Client: My target is a DUF5082 domain-containing protein from Bacillaceae: MSLPYYYELLREKKEQLRRLQHCQGELQGSQQEFNYYKRLVADPQLSAATWKGMRASEFDQIRNGPMMGSYEDIIGPQFSAALGALSTKIIQIEGEIQSIRQVIANLEAEERRERERAQAAK

My starting nanobody is: QVQLVEYGGGSVQAGGYLRLSCVASGSTFDIISMGWYRQAPGKERELVASIWTSGSTNYADSVKGRFTISRDNAKNTVYLQMNSLKPEDTAVYYCAADAFYPDSSDYWGQGTQVTVSS

Backbone model:
């Protein structure tokens, strides 16, 4: 494989890394928003202010009901799983970039040695 | 544009230790990895250690277990702790950074001499 091939592969892998890091930032932001909303729903002071027009039993059904439990059980683990998969892929792509840079460095060193031999033979 | 400045080189006896630091300034948000390379007289420059924004690290086989790379993101600083130094570790050590943009550019410090006497 030639240097132009590896330069292009390096560009492609760096673009993949940039996209993955952007996606990771978006998911971390969405996870933070979910955690904030979950805290607001659980906060008695904020929940009480929101539910002033309700009877206490209706409020308790919403706050502690199976719908809230199911939502938390589904959404929370999905964020963690997605962030875990992204982290694994990011580490993989970083390793690929490191390997490509090593191949490039070896090929560049070989080209320098060839130029030096040719110059010395003149 | 990123500027890199190395600190902490010098001369030590075999079995000794040194700690190198590299301070980055400028457009540091584009950096994807920082690391250390070394070049001994008559030899090719070689990767010693690197650290990525994910926290992943890589080491040359010749330094594994003796050298440790670390990062302080608040100071934009990367450190190389070099323990159990050998005469074979004698080289000019360069800090380097790789960035997203431009894709094939990297940034280099001026180098700092490390000399290990037997």
């Amino acid at each position: 494989m030639s240097l132009p091939y590896y330069y292009e592969l390096l560009r492609e892998k760096k673009e993949q890394l940039r996209r993955l890091q952007h996606c990771q930032g978006e998911l971390q932001g969405s996870q933070q928003e979910f955690n904030y909303y979950k805290r607001l729903v659980a906060d008695p002071q904020l929940s009480a202010a929101t539910w002033k027009g309700m009877r206490a039993s209706e409020f308790d059904q919403i706050r502690n009901g199976p719908m809230m439990g199911s939502y938390e059980d589904i959404i929370g683990p999905q964020f963690s799983a997605a962030l875990g998969a992204l982290s694994t892929k990011i580490i993989q792509i970083e390793g690929e970039i490191q390997s490509i840079r090593q191949v490039i460095a070896n090929l560049e060193a070989e080209e320098r040695r060839e130029r030096e031999r040719a110059q010395a033979a003149k | 544009q990123v500027q890199l400045v190395e600190y902490g080189g010098g001369s030590v006896q075999a079995g000794g230790y040194l700690r190198l630091s590299c301070v980055a300034s400028g457009s540091t948000f584009d950096i994807i990895s920082m690391g250390w390379y070394r070049q001994a007289p008559g030899k090719e420059r070689e990767l010693v250690a690197s650290i990525w924004t994910s926290g992943s690290t890589n080491y040359a086989d010749s330094v594994k277990g003796r050298f440790t790379i670390s990062r302080d993101n608040a100071k934009n600083t990367v450190y190389l702790q070099m323990n159990s130094l050998k005469p074979e570790d004698t080289a000019v050590y360069y800090c380097a950074a790789d960035a997203f943009y431009p894709d094939s550019s990297d940034y280099w410090g001026q180098g700092t001499q490390v000399t290990v006497s037997s």

Consultant: All structures and binding effects here are computational predictions, not measurements.

Client: Numbering each chain sequentially, how does S54F+D98W+D103W alter the way the binder recognises the target?

Consultant: Predicted recognition worsens sharply. In the starting binder, Ser54 hydrogen-bonds to target Glu94, Asp98 forms salt bridges with target Lys14 and Arg101, and Asp103 has no stable contact. With three bulky aromatics there, no reliable complex emerges. Losing the polar pairings is a plausible cause.

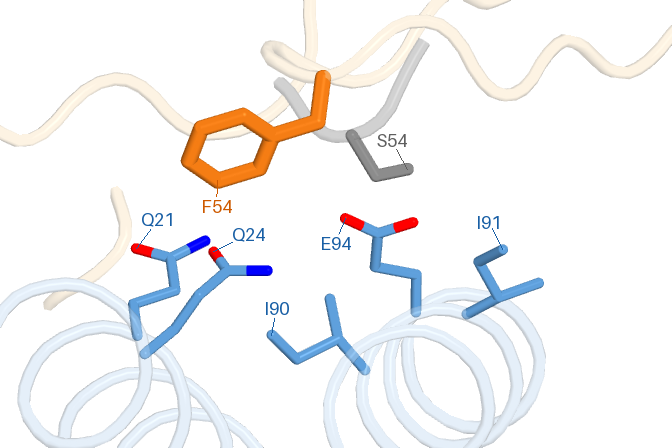
S54F overlaid on the earlier pose, with the old side chain gray, the new one orange and target residues, including Ile91 and Glu94, blue. In every panel, a dashed line is a polar contact in that particular model; the discussion ignores those that don't recur across predictions.

Client: Could S56G+F100L cost the binder some of its grip?

Consultant: Yes, the modelled grip loosens greatly. Binder Ser56 only grazes target Ile91 and Glu94, while Phe100 lies against target Leu17, Arg18 and Gln21. The variant has no dependable placement, perhaps because glycine loosens CDR2 while leucine offers less surface in CDR3.

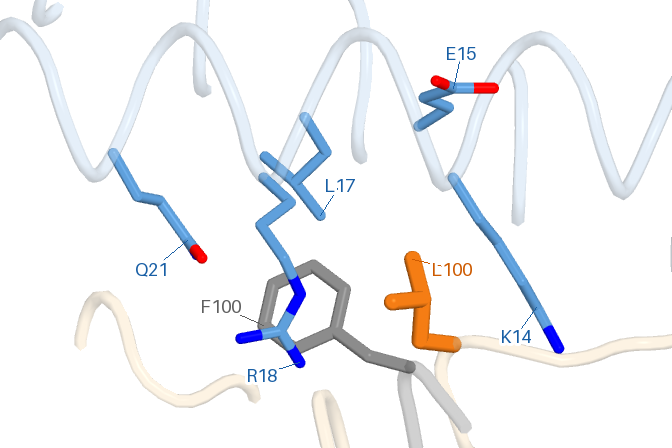
F100L beside target Leu17, Arg18 and Gln21.

Client: Is W52F+D103L worth synthesizing if my goal is tighter binding?

Consultant: Yes, it is predicted to bind better. In CDR2, Phe52 keeps tryptophan's contacts with target Glu94 and Gln98, though not Ile97. In CDR3, Leu103 replaces an idle aspartate, resting against target Arg11 and Lys14 and adding a backbone hydrogen bond to Lys14. Their long carbon stems may suit a nonpolar neighbour. This becomes the parent sequence, on which further mutations build.

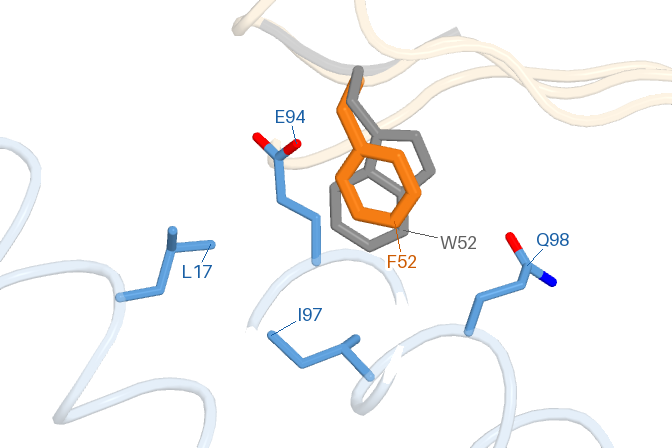
W52F beside target Glu94, Ile97 and Gln98.

Client: If the binder carried A99S+F100L, would binding get stronger?

Consultant: No, predicted binding stays about the same, so neither mutation is kept. Binder Ser99 retains alanine's backbone hydrogen bond to target Lys14. Leu100 reaches only target Arg18, where phenylalanine also covers Lys14, Leu17 and Gln21, and binder Leu103 loses its backbone bond. The contacts don't explain why this costs so little.

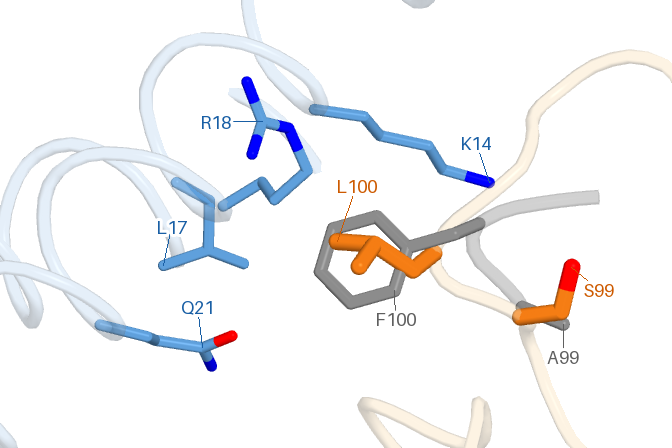
A99S+F100L beside target Lys14, Leu17 and Arg18.

Client: Rate I32L+S50H+D98V as a modification to the binder.

Consultant: Very harmful, by prediction. In the parent sequence, Ile32 touches target Lys14 and Leu17, Ser50 hydrogen-bonds to target Gln98, and Asp98 bridges target Lys14 and Arg101. The variant finds no convincing fit. Valine cannot form salt bridges, though any of the three mutations may contribute.

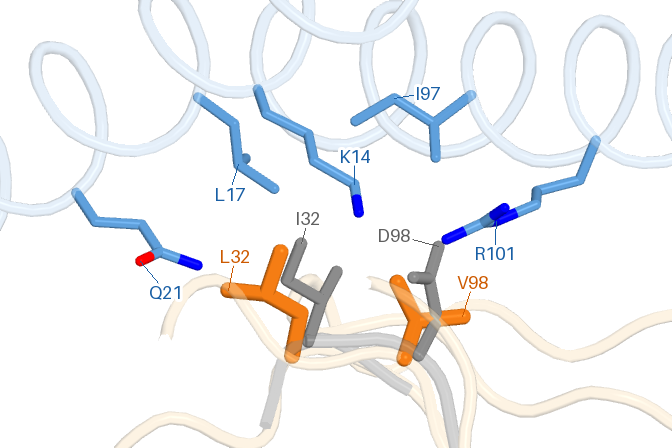
I32L+D98V overlaid on the earlier pose, near target Lys14, Leu17 and Arg101.

Client: How does S56L+A99S alter recognition?

Consultant: Computed recognition improves. Where serine only brushes target Ile91 and Glu94, binder Leu56 nestles against both, while position 99 keeps its backbone bond to target Lys14. Added hydrophobic contact is a reasonable explanation, although S56L is not tested alone. Both mutations join the parent sequence.

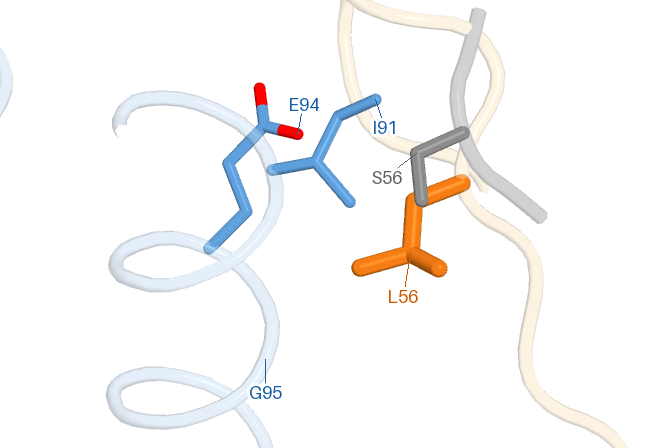
S56L beside target Ile91, Glu94 and Gly95.

Client: Could S54A+S99R+F100T loosen the grip?

Consultant: Yes, the expected grip is far weaker, with no clear binding position. Alanine removes the binder hydroxyl that bonds to target Glu94, and threonine replaces the ring covering target Lys14, Leu17 and Arg18. Binder Arg99 may also be repelled by target Lys14, to which Ser99 bonds through the backbone.

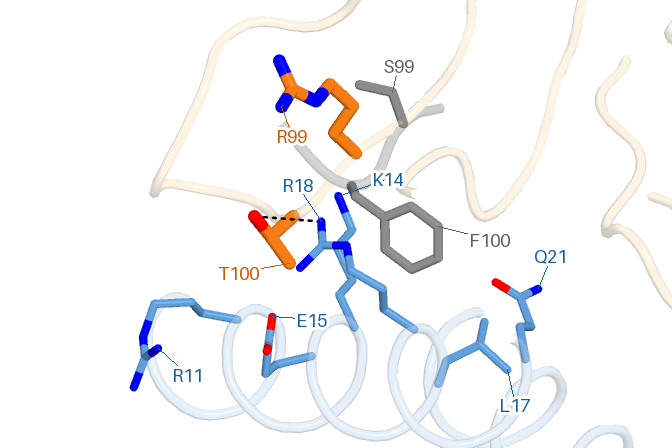
S99R+F100T beside target Lys14, Leu17 and Arg18.

Client: Is I32L+F52M worth making for tighter binding?

Consultant: No, it is predicted to bind far worse. Binder Leu32 keeps target Lys14 but loses Leu17, and Met52 keeps target Glu94 and Gln98 but loses Ile97. Binder Asn58 also slips off target Gln98. Uncovering two hydrophobic target residues may explain the drop.

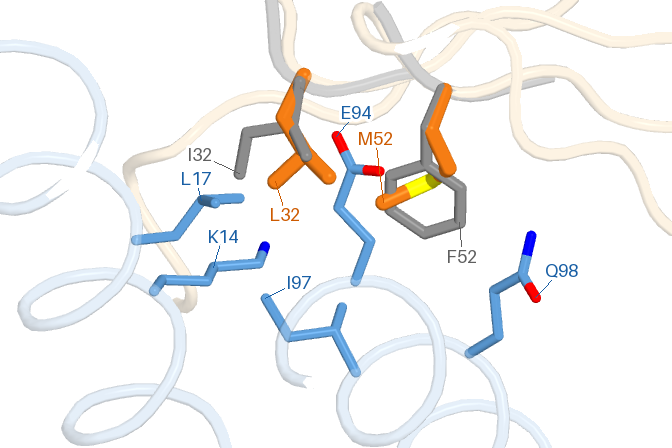
I32L+F52M beside target Lys14, Leu17, Glu94 and Ile97.

Client: Would binding get stronger with D98Q+D106Y?

Consultant: No, it is expected to weaken greatly, and the complex becomes uncertain. Binder Asp98 pairs with target Lys14 and Arg101, and binder Asp106 with that same arginine. Both replacements are neutral, which probably leaves this positive patch without charge partners.

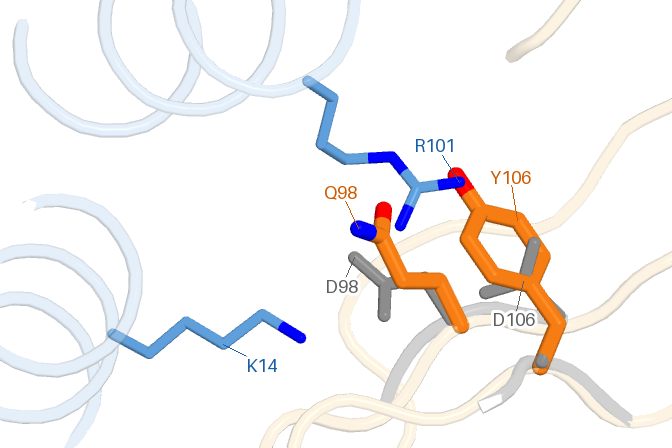
D98Q+D106Y overlaid on the earlier pose, near target Lys14 and Arg101.

Client: How would you rate I32H+F100Y?

Consultant: Most likely very harmful, as the prediction yields no trustworthy complex. Binder Ile32 and Phe100 both lean on target Lys14 and Leu17, with Phe100 also reaching Arg18. Each mutation adds a polar group, which may be unwelcome around that leucine.

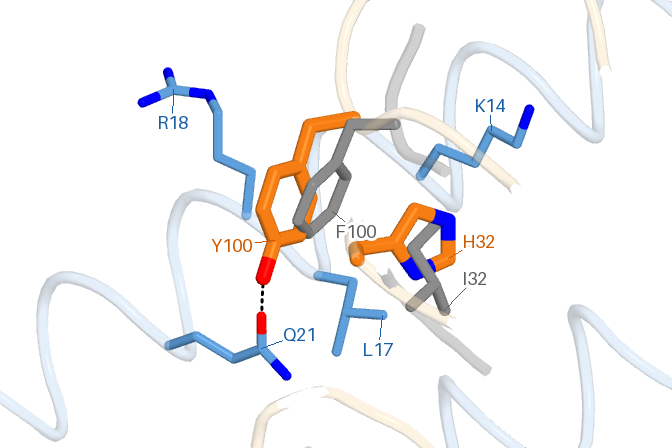
I32H+F100Y beside target Lys14, Leu17 and Arg18.

Client: What does S50N+F52P+F100H do to recognition?

Consultant: Modelled recognition becomes far worse, with no settled pose. Binder Ser50 only skims target Gln98, but Phe52 covers target Glu94, Ile97 and Gln98, and Phe100 covers target Lys14, Leu17 and Arg18. Proline may distort CDR2, and histidine is a smaller, more polar ring.

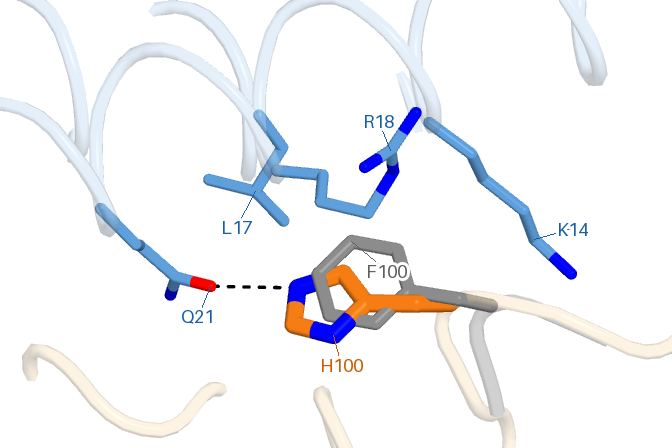
F100H beside target Lys14, Leu17 and Arg18.

Client: Could F52N+D106V cost some grip?

Consultant: Yes, the predicted loss is large, and the binder cannot be placed reliably. Asparagine replaces the ring lying on target Glu94, Ile97 and Gln98, while valine removes a salt bridge to target Arg101. This trial cannot separate the two effects.

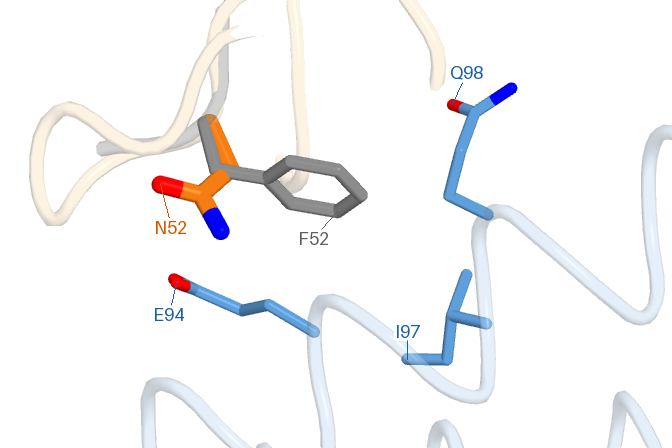
F52N overlaid on the earlier pose, near target Glu94, Ile97 and Gln98.

Client: Is N58F+L103A+S104T worth synthesizing?

Consultant: Likely yes, since computed binding improves. Binder Phe58 touches target Gln98, as asparagine does. Ala103 gives up leucine's packing against target Leu10 and Lys14, but keeps Arg11 and gains a backbone bond to Lys14. Thr104 meets target Tyr7 and Arg11, where serine has no lasting contact.

Binder Ser54 also adds a backbone bond to target Glu94, and Phe100 reaches target Gln21. The loops may seat better, though no single mutation can take the credit. All three enter the parent sequence.

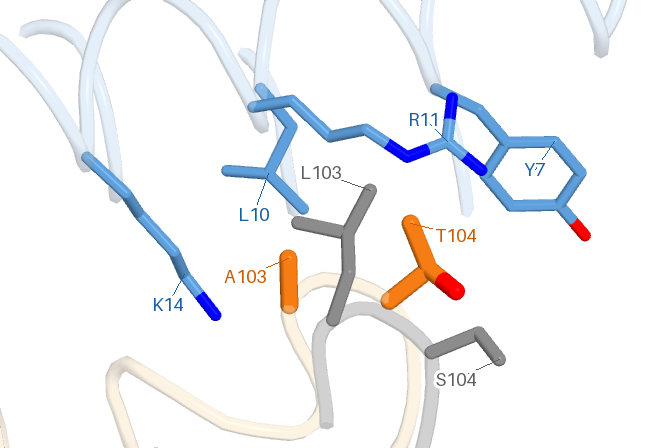
L103A+S104T beside target Tyr7, Leu10, Arg11 and Lys14.

Client: If the binder carried F52Y+A103L, would it bind more strongly?

Consultant: No, predicted binding is about the same, so the parent sequence stands. Binder Tyr52 gains hydrogen bonds to target Gln98 but loses Ile97, Leu103 again presses on target Leu10 and Lys14, and Thr53 bonds to target Glu94. Meanwhile binder Tyr37, Ser50 and Phe100 lose their links to target Arg101, Gln98 and Gln21, respectively. Gains and losses seem to cancel.

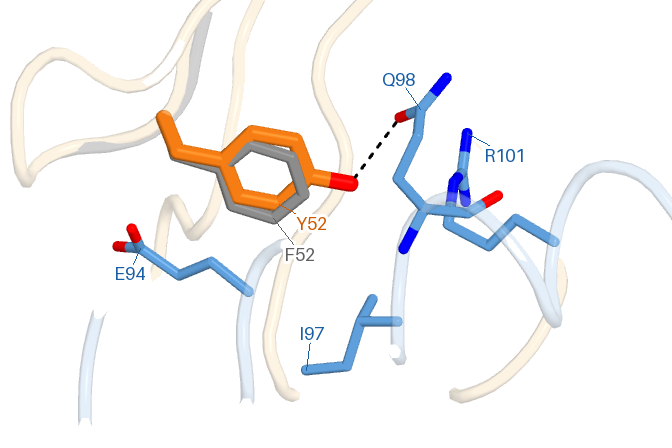
F52Y beside target Glu94, Ile97 and Gln98.

Client: Rate I32L+D98N for its effect on binding.

Consultant: Harmful, the predictions suggest. Binder Leu32 retains target Lys14 and Leu17. Asn98 hydrogen-bonds to target Lys14 and touches Arg101, but both salt bridges disappear. Binder Ser54, Phe100 and Thr104 each lose a contact, although Asp30 gains a salt bridge to target Arg18. Asparagine is shaped much like aspartate, so the missing charge is suspect.

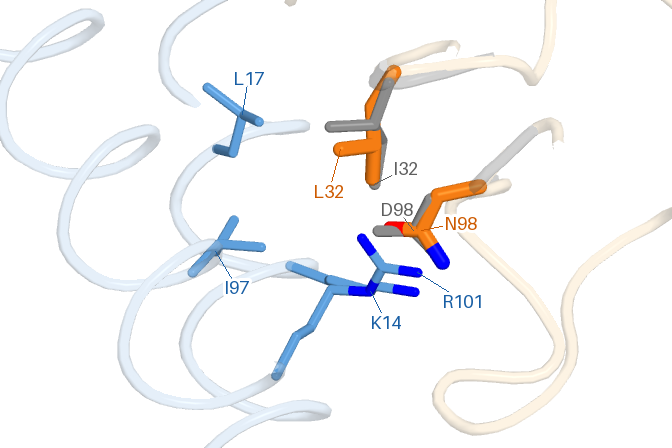
I32L+D98N beside target Lys14, Leu17 and Arg101.

Client: How does F52Y+D98Y change recognition?

Consultant: Predicted recognition falls steeply, leaving no credible pose. Binder Phe52 covers target Glu94, Ile97 and Gln98, and tyrosine there is tolerated alongside A103L. The likelier cause is binder Tyr98, a bulky neutral ring replacing the charge partner of target Lys14 and Arg101.

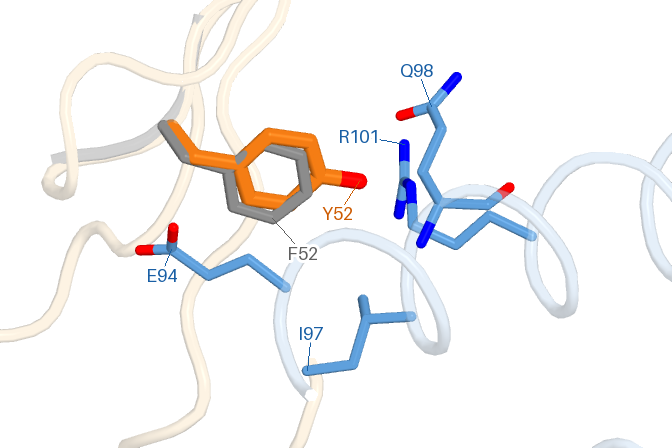
F52Y overlaid on the earlier pose, near target Glu94, Gln98 and Arg101.

Client: Could I32L+L56I weaken the grip?

Consultant: No, the modelled grip stays about as before, and neither mutation is adopted. Binder Leu32 keeps target Lys14 and Leu17, while Ile56 keeps target Glu94 but loses Ile91. New contacts from binder Asp30 and Tyr101 to target Arg18 may compensate. Tolerance of I32L here points to D98N as the problem in I32L+D98N.

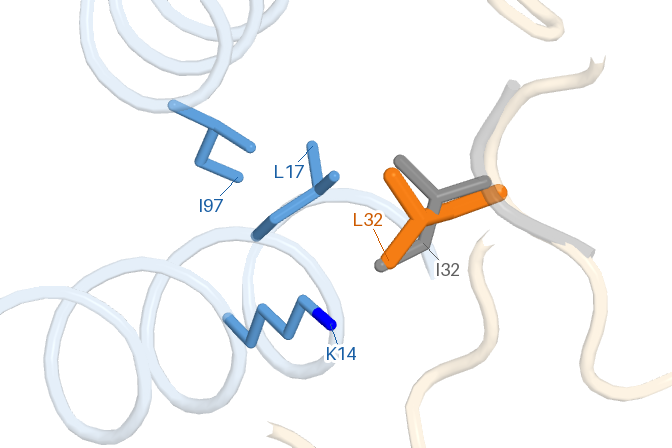
I32L beside target Lys14, Leu17 and Ile97.

Client: Which design comes out best overall?

Consultant: The one carrying W52F+S56L+N58F+A99S+D103A+S104T, which has a confidently modelled interface and is predicted to bind far better than the start: QVQLVEYGGGSVQAGGYLRLSCVASGSTFDIISMGWYRQAPGKERELVASIFTSGLTFYADSVKGRFTISRDNAKNTVYLQMNSLKPEDTAVYYCAADSFYPATSDYWGQGTQVTVSS

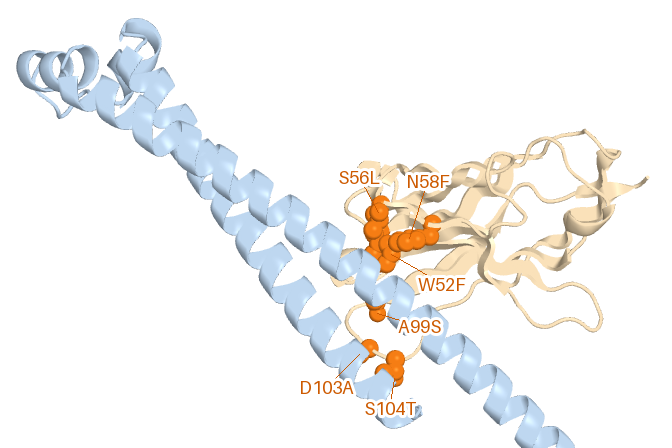
The final complex, with the target pale blue, the binder pale orange and side chains that differ from the start as orange spheres.

Client: What does this target want from a binder?

Consultant: The predictions favor acidic partners for its basic helical surface: binder Asp98 for target Lys14 and Arg101, Asp106 for target Arg101, and the unvaried framework Glu44 for target Arg112 and Arg113.

Around these, they favor nonpolar packing: an aliphatic binder residue 32 and Phe100 over target Leu17, an aromatic residue 52 near target Ile97 and Gln98, and Leu56 against target Ile91. Binder Ser54 supplies hydrogen bonds to target Glu94, small residues at 99 and 103 make backbone bonds to target Lys14, and Phe58, Ala103 and Thr104 are favored as a group.

They disfavor neutralizing binder Asp98 or Asp106, removing the ring at 52 or the hydroxyl at 54, and putting polar side chains at 32 or 100. These warnings all come from combined mutations, and the best supported concerns Asp98, since every variant that replaces it is predicted to bind worse.